Designing a minibinder for a bacterial SH2 domain-containing protein

The target is an SH2 domain-containing protein from Alphaproteobacteria, possibly a single domain of the full protein.

Target sequence: MCTVDSALQDDCISLVQRRDAEGAYLIRIGTLQTVVTISLRRTWGSRTAFRQSHAIKTPRQPCPNWSCAPEAETPGDALRKAIIGLTMHYRKAVGEGHSPAEEWLVPGN

Starting binder, 90 residues: SYLDKLPTVKLFFDGGIYTIEVNLLGEIFRKEAKTKKEIIAVAEYAKDNAEKIAMLHEEKASKEDKKKIKELLEKAQKAIEEVKKALENQ

Backbone model:
Amino acid sequence: MCTVDSALQDDCISLVQRRDAEGAYLIRIGTLQTVVTISLRRTWGSRTAFRQSHAIKTPRQPCPNWSCAPEAETPGDALRKAIIGLTMHYRKAVGEGHSPAEEWLVPGN
Amino acid sequence: SYLDKLPTVKLFFDGGIYTIEVNLLGEIFRKEAKTKKEIIAVAEYAKDNAEKIAMLHEEKASKEDKKKIKELLEKAQKAIEEVKKALENQ
């Protein structure tokens, strides 16, 4: 089980602000200056859904990283799922030699 | 154990619409496309999605289970790649 604390331990993010009571987490990805807000809420059936202010679309992707299932069993799992969906693509693009660009961050759905 | 279930990758063409469905670690990815070019791009994205699913499960898994998850991911990605190549060769 992933906690909120452990979900925020990704080396690829910088925590800008943590609002646990509101379920809001403001982060930066890599060297990008855009602040991404991840919002968690409880859904029916005791699961947690997430929403993101931005999705990522790097040069290696045919479309932004919209999640087919933006939810998980716990807040920590949901937060990690949102974060890894962003950081996985960022890391791959940088690893393939692309320079980070603010244009990679597009409006979330 | 859900780790005993093999991944499944299905491609359908029905009513002029392509559908790809990937079941990996109990998580289902399903997307439709109207053209062969589009569904080939979706298959490539499905490989990225499978990697994401495996990473999430590995983080919570024992060392032994991490090895099994990687094996299931490799099988899923190979199957997705085979579907993509079959579409490309039509």

The target's site has two parts. A helical stretch presents hydrophobic I84 and M88 among D77, R80, K81, H89 and K92, and beside it a loop runs from R60 through C68. The binder faces the site with its first helix. All structures and binding outcomes here are computed predictions, with nothing measured in an experiment. From here on, target residues are labelled as such, and all others belong to the binder.

Candidate 1 swaps K to F at position 60, a first-helix residue resting against target M1. Does this reduce binding?

Result: Yes, predicted binding falls sharply, and the binder has no reliable placement. Trading a flexible, charged side chain for an aromatic ring may suit this edge of the interface poorly.

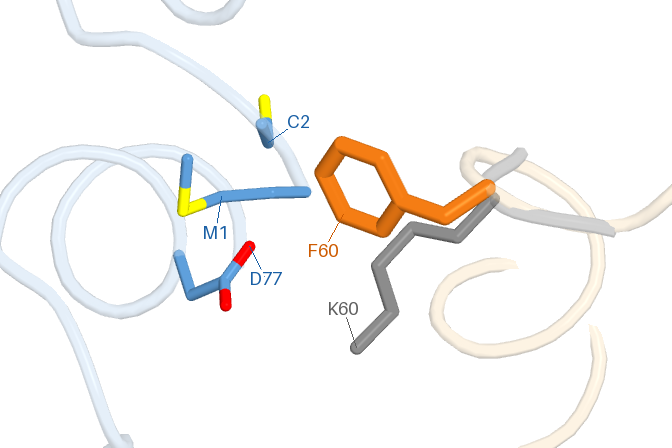
K to F at position 60, overlaid on the earlier pose near target M1, C2 and D77, with the old side chain gray, the new one orange and target residues blue. Here and below, any dashes link polar atoms that lie close in one sampled model; a bond that most other predictions lack is treated as absent in the text.

Candidate 2 swaps I to L at position 20, in the second strand, where there is no lasting target contact. Is that bad news for binding?

Result: No, the prediction is about the same, and the starting design stays. L20 also makes no lasting contact, which probably explains the tolerance. Elsewhere, K31 meets target C68 and Y45 meets target N65, while K60 leaves target M1.

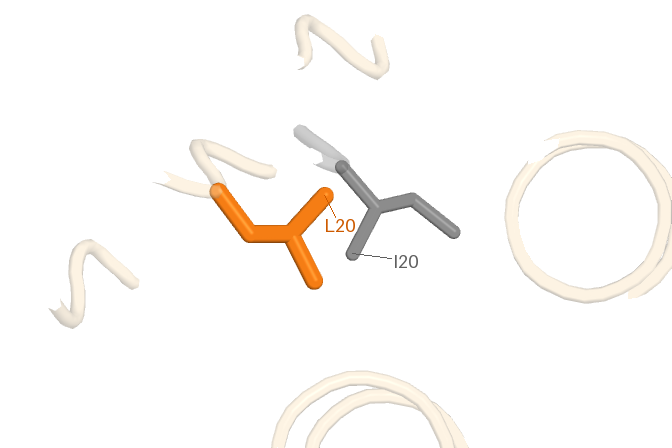
I to L at position 20, with no target residue near enough to draw.

Candidate 3 swaps A to G at position 41 and E to R at position 59, both in the first helix. A41 grazes target P62, and E59 forms a salt bridge with target R80. Is affinity gained or lost?

Result: Much predicted affinity is lost, and the docking is uncertain. Arginine would put a positive charge beside target R80, and glycine can loosen a helix, so either swap could be responsible.

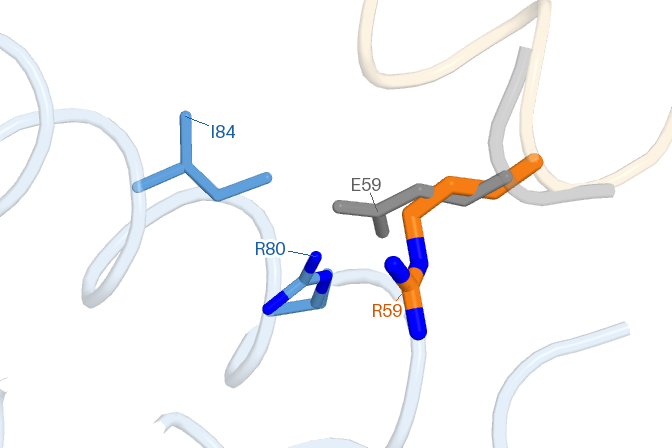
E to R at position 59, with target R80 and I84.

Candidate 4 swaps Y to H at position 45, D to Q at 48, E to A at 51 and L to Y at 56, all in the first helix. Y45 touches target P62, D48 and E51 pair with target R60 and K92 respectively, and L56 lies against target R80, K81 and I84. Is it worth synthesizing for tighter binding?

Result: No, it is predicted to bind far worse, with no dependable pose. Removing two salt bridges is a plausible cause, though the swaps cannot be judged separately.

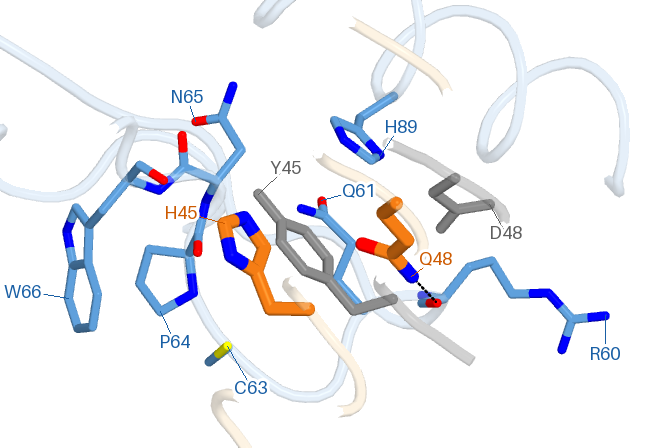
Y to H at position 45 and D to Q at 48, with target residues including R60, N65 and H89.

Candidate 5 swaps K to M at position 31, D to W at 48, L to Y at 56 and E to W at 59. K31, in the third strand, has no stable target contact. D48 and E59 pair with target R60 and R80, and L56 rests on the target helix. Does this strengthen the binder's hold?

Result: No, modelled binding weakens, and no clear arrangement emerges. Bulky rings probably cannot replace the two charge pairs, although the other swaps may contribute.

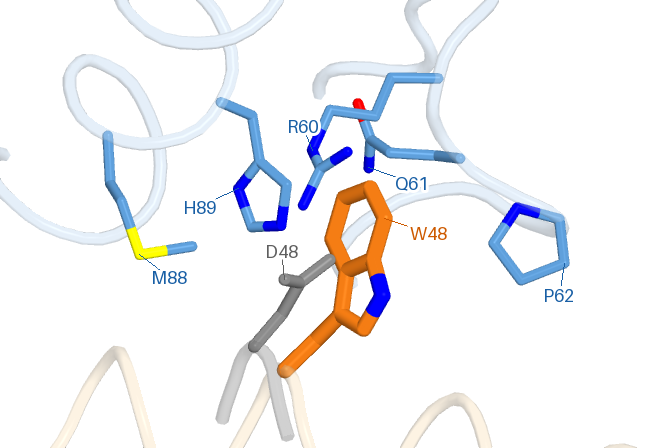
D to W at position 48, with target R60, Q61, P62, M88 and H89.

Candidate 6 swaps D to N at position 48 and E to D at 51, the partners of target R60 and K92. Does this reduce binding?

Result: Yes, predicted binding drops steeply, leaving the pose in doubt. Asparagine removes one charge and aspartate shortens the reach of the other, suggesting that even conservative swaps can upset salt bridges.

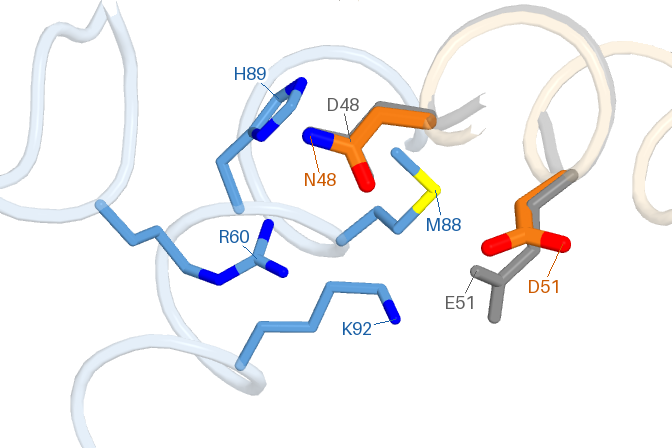
D to N at position 48 and E to D at 51, overlaid on the earlier pose with target R60, M88, H89 and K92.

Candidate 7 swaps K to W at position 31, where the lysine has no regular target partner. Is that bad news for binding?

Result: Yes, predicted binding suffers. W31 does reach target C68, so an added contact need not help, and the contacts alone do not explain the loss.

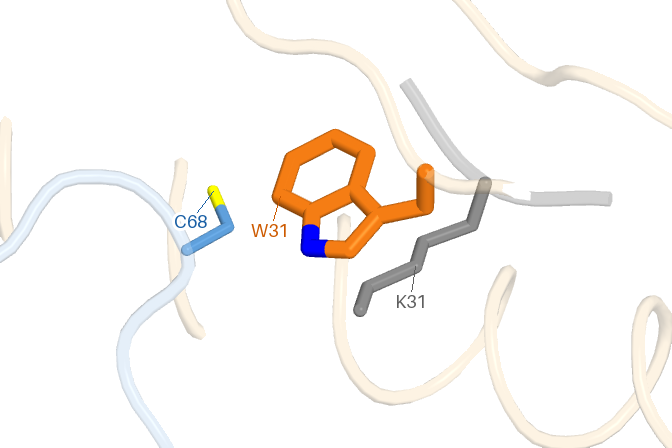
K to W at position 31, with target C68.

Candidate 8 swaps K to E at position 31, A to K at 41, K to E at 52 and K to R at 66. K52, in the first helix, lies against target I84 and M88, and A41 grazes target P62. Neither K31 nor second-helix K66 holds a target contact. Is affinity gained or lost?

Result: Predicted affinity rises greatly, and all four swaps carry forward into the best design so far. E52 hydrogen bonds to target N65 and H89 and sits against target G85 and M88. E31 meets target C63, and Y45 gains a hydrogen bond to target N65. K41 only brushes target P62 and R66 has no lasting contact, so the glutamates seem the likeliest contributors, though neither is isolated here.

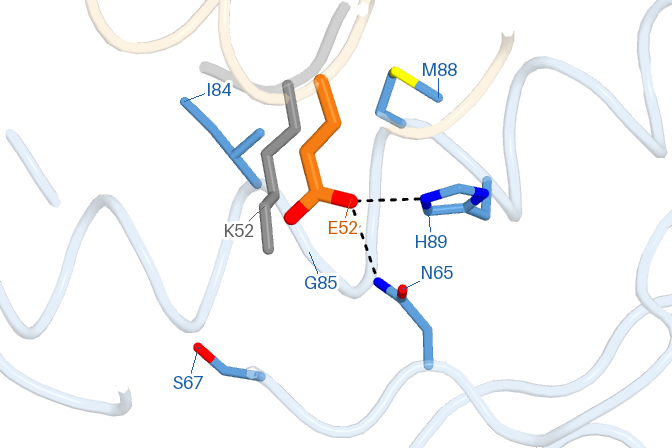
K to E at position 52, with target N65, S67, I84, G85, M88 and H89.

Candidate 9 swaps E to D at position 27, Y to N at 45, E to Q at 51 and E to L at 52. Third-strand E27 currently pairs with target K81, and E51 with target K92. Y45 lies along target Q61 to C63 and H89, and both Y45 and E52 hydrogen bond to target N65. Is it worth synthesizing?

Result: No, it is expected to bind worse than the best design so far. D27 loses target K81, N45 only skims the loop, and Q51 keeps a hydrogen bond to target K92 in place of the salt bridge. L52 touches target K81 and M88 without the former hydrogen bonds. Several weakened attachments probably add up.

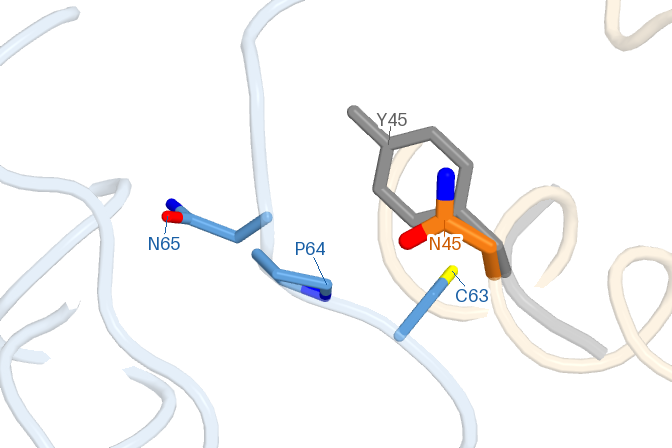
Y to N at position 45, with the old binder overlaid on the new pose near target C63, P64 and N65.

Candidate 10 swaps E to L at position 51, which touches target M88 and pairs with target K92. Does this strengthen the hold?

Result: No, predicted binding gets weaker. L51 makes only glancing contact with those residues, and K60 loses a salt bridge to target D77. Position 51 appears to benefit more from charge than from added hydrophobicity.

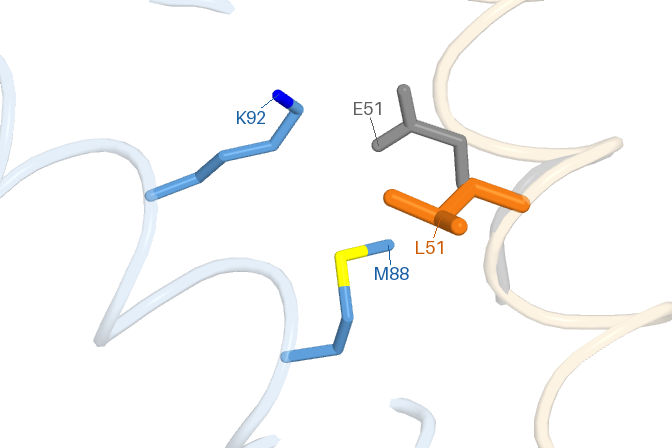
E to L at position 51, with target M88 and K92.

Candidate 11 swaps M to E at position 55 and K to N at 60. M55, in the first helix, covers target I84 and M88, while K60 pairs with target D77. Does this reduce binding?

Result: Yes, computed binding falls a long way, with no trustworthy placement. A charge facing the hydrophobic patch is probably costly, and the missing lysine charge may matter too.

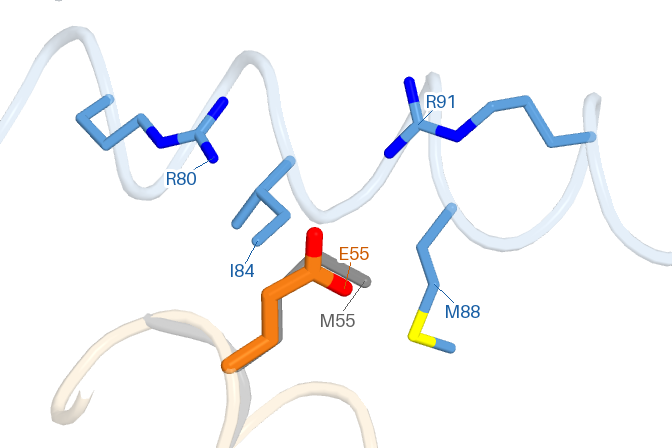
M to E at position 55, with target R80, I84, M88 and R91.

Candidate 12 swaps E to K at position 31, restoring the starting residue where glutamate touches target C63. Is that bad news for binding?

Result: Yes, predicted binding suffers badly. K31 contacts target C68 instead, Y45 loses target Q61 and its hydrogen bond to target N65, and D48 shifts its packing from target K92 to target H89. This single swap shows that E31 matters in this design, perhaps by helping seat the loop against Y45.

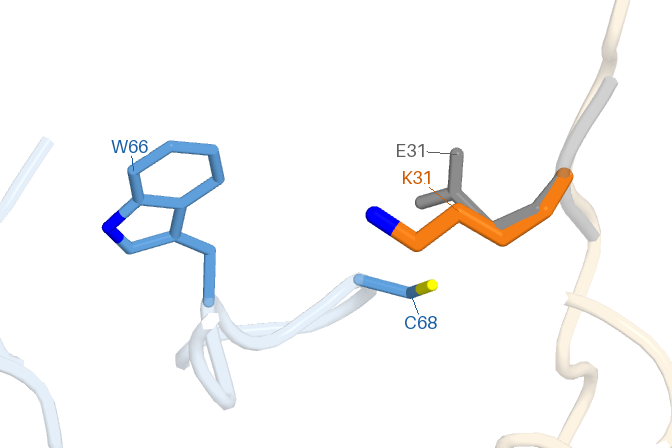
E to K at position 31, with the old binder overlaid on the new pose near target W66 and C68.

Candidate 13 swaps F to R at position 29 and E to K at 59. Third-strand F29 brushes target C68, and E59 pairs with target R80. Is affinity gained or lost?

Result: Predicted affinity drops greatly. R29 contacts target C68, and K59 lies against target R80 without a salt bridge. E27 loses its bridge to target K81, and E31 and Y45 leave target C63. Added positive charge near the target's basic residues is a likely cause.

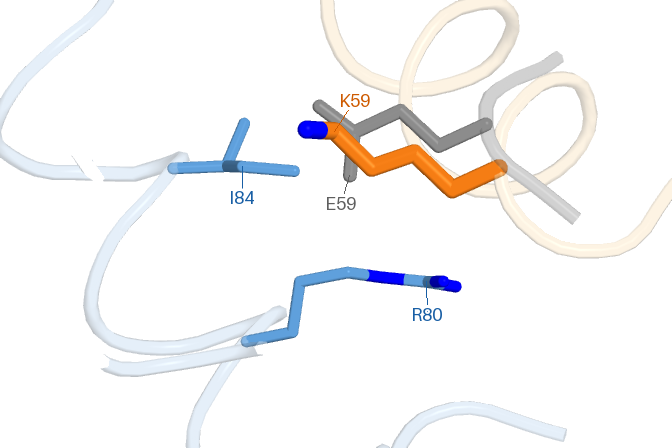
E to K at position 59, with target R80 and I84.

Candidate 14 swaps L to I at position 56, which rests against target R80, K81 and I84. Is it worth synthesizing?

Result: Yes, it is predicted to bind better and becomes the best design so far. I56 keeps target K81 and I84 but leaves target R80, and K41 settles against target P62. The different branching may fit better, though the contacts give no clear explanation.

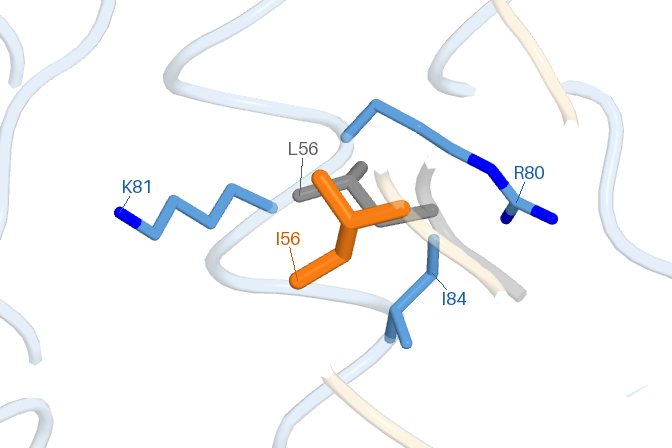
L to I at position 56, with target R80, K81 and I84.

Candidate 15 swaps D to P at position 48, E to H at 52, M to N at 55 and K to H at 60. D48 now bridges target R60 and K92, E52 bonds to target N65 and H89, M55 covers target I84 and M88, and K60 touches target D77. Does this strengthen the hold?

Result: No, modelled binding is far weaker, and the pose is unresolved. Proline may distort the helix while the other swaps disturb both polar and hydrophobic contacts.

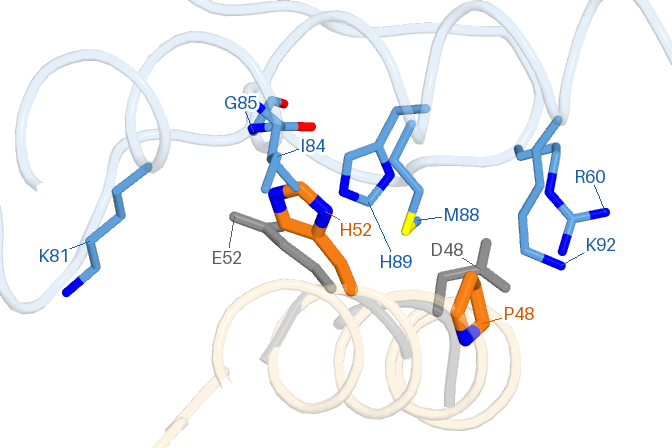
E to H at position 52 and D to P at 48, overlaid on the earlier pose with target residues including R60, M88, H89 and K92.

Candidate 16 swaps V to I at position 42, Y to W at 45, D to N at 48 and E to L at 59. First-helix V42 touches target P62, Y45 lines the target loop, D48 pairs with target R60 and K92, and E59 with target R80. Does this reduce binding?

Result: Yes, predicted binding falls sharply, with no convincing docking. Losing both acids is a likely reason, and tryptophan may also crowd the loop.

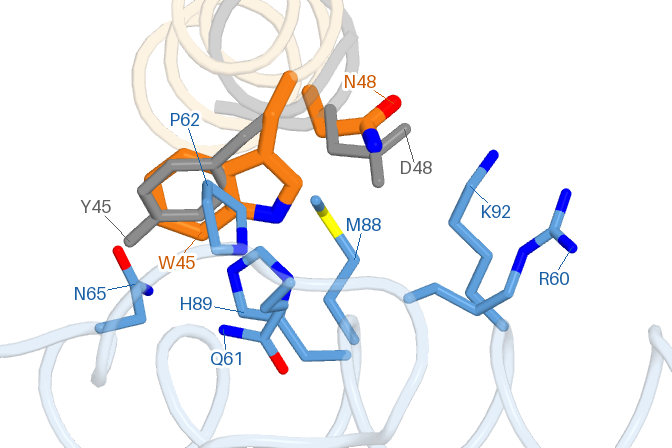
Y to W at position 45 and D to N at 48, with target residues including R60, P62, N65 and K92.

Candidate 17 swaps N to K at position 49 and I to F at 56. First-helix N49 grazes target N65, and I56 touches target K81 and I84. Is that bad news for binding?

Result: No, good news: predicted binding rises, and both swaps are kept. K49 hydrogen bonds to target N65 and the backbone of target W66, and it joins F29 against target C68. F56 adds target D77 to the earlier contacts, while K41 and V42 leave target P62. Longer reach at either swapped position could explain the gain.

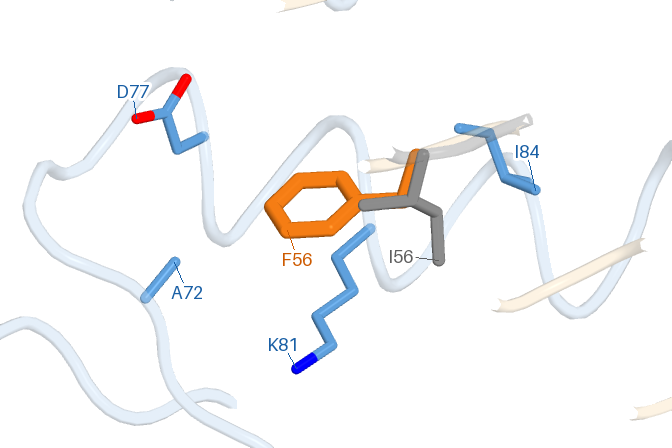
I to F at position 56, with target A72, D77, K81 and I84.

Candidate 17 is the best design overall, with a confidently modelled interface and far better predicted binding than the start. It carries K to E at position 31, A to K at 41, N to K at 49, K to E at 52, L to F at 56 and K to R at 66.

Final sequence: SYLDKLPTVKLFFDGGIYTIEVNLLGEIFREEAKTKKEIIKVAEYAKDKAEEIAMFHEEKASKEDRKKIKELLEKAQKAIEEVKKALENQ

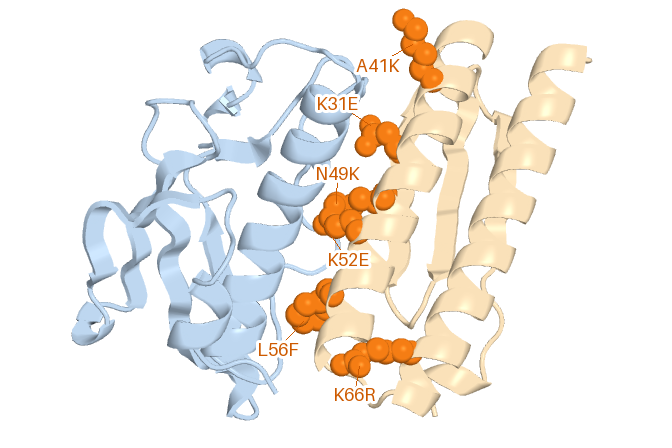
The whole final complex, with the target pale blue, the binder pale orange and side chains that differ from the start as orange spheres.

For this target, the predictions favor a binder helix with a hydrophobic patch flanked by matching charges. M55 and F56 cover the area around target I84 and M88, and isoleucine also serves at 56. Acids face the target's basic residues: D48 meets target R60 and K92, E51 meets target K92, E59 meets target R80, and E27 reaches target K81 from the third strand. K60 supplies the positive partner for target D77.

Along the target loop, the predictions favor side chains that both pack and hydrogen bond, with Y45, K49 and E52 converging on target N65, supported by F29 and E31. Single swaps give the clearest support for E31, E51 and K60, while most other preferences rest on grouped swaps. The predictions argue against lysine or tryptophan at 31, leucine at 51 and phenylalanine at 60. Less directly, they argue against removing the acids at 48 and 59, making 55 polar, or putting glycine or proline in the binding helix.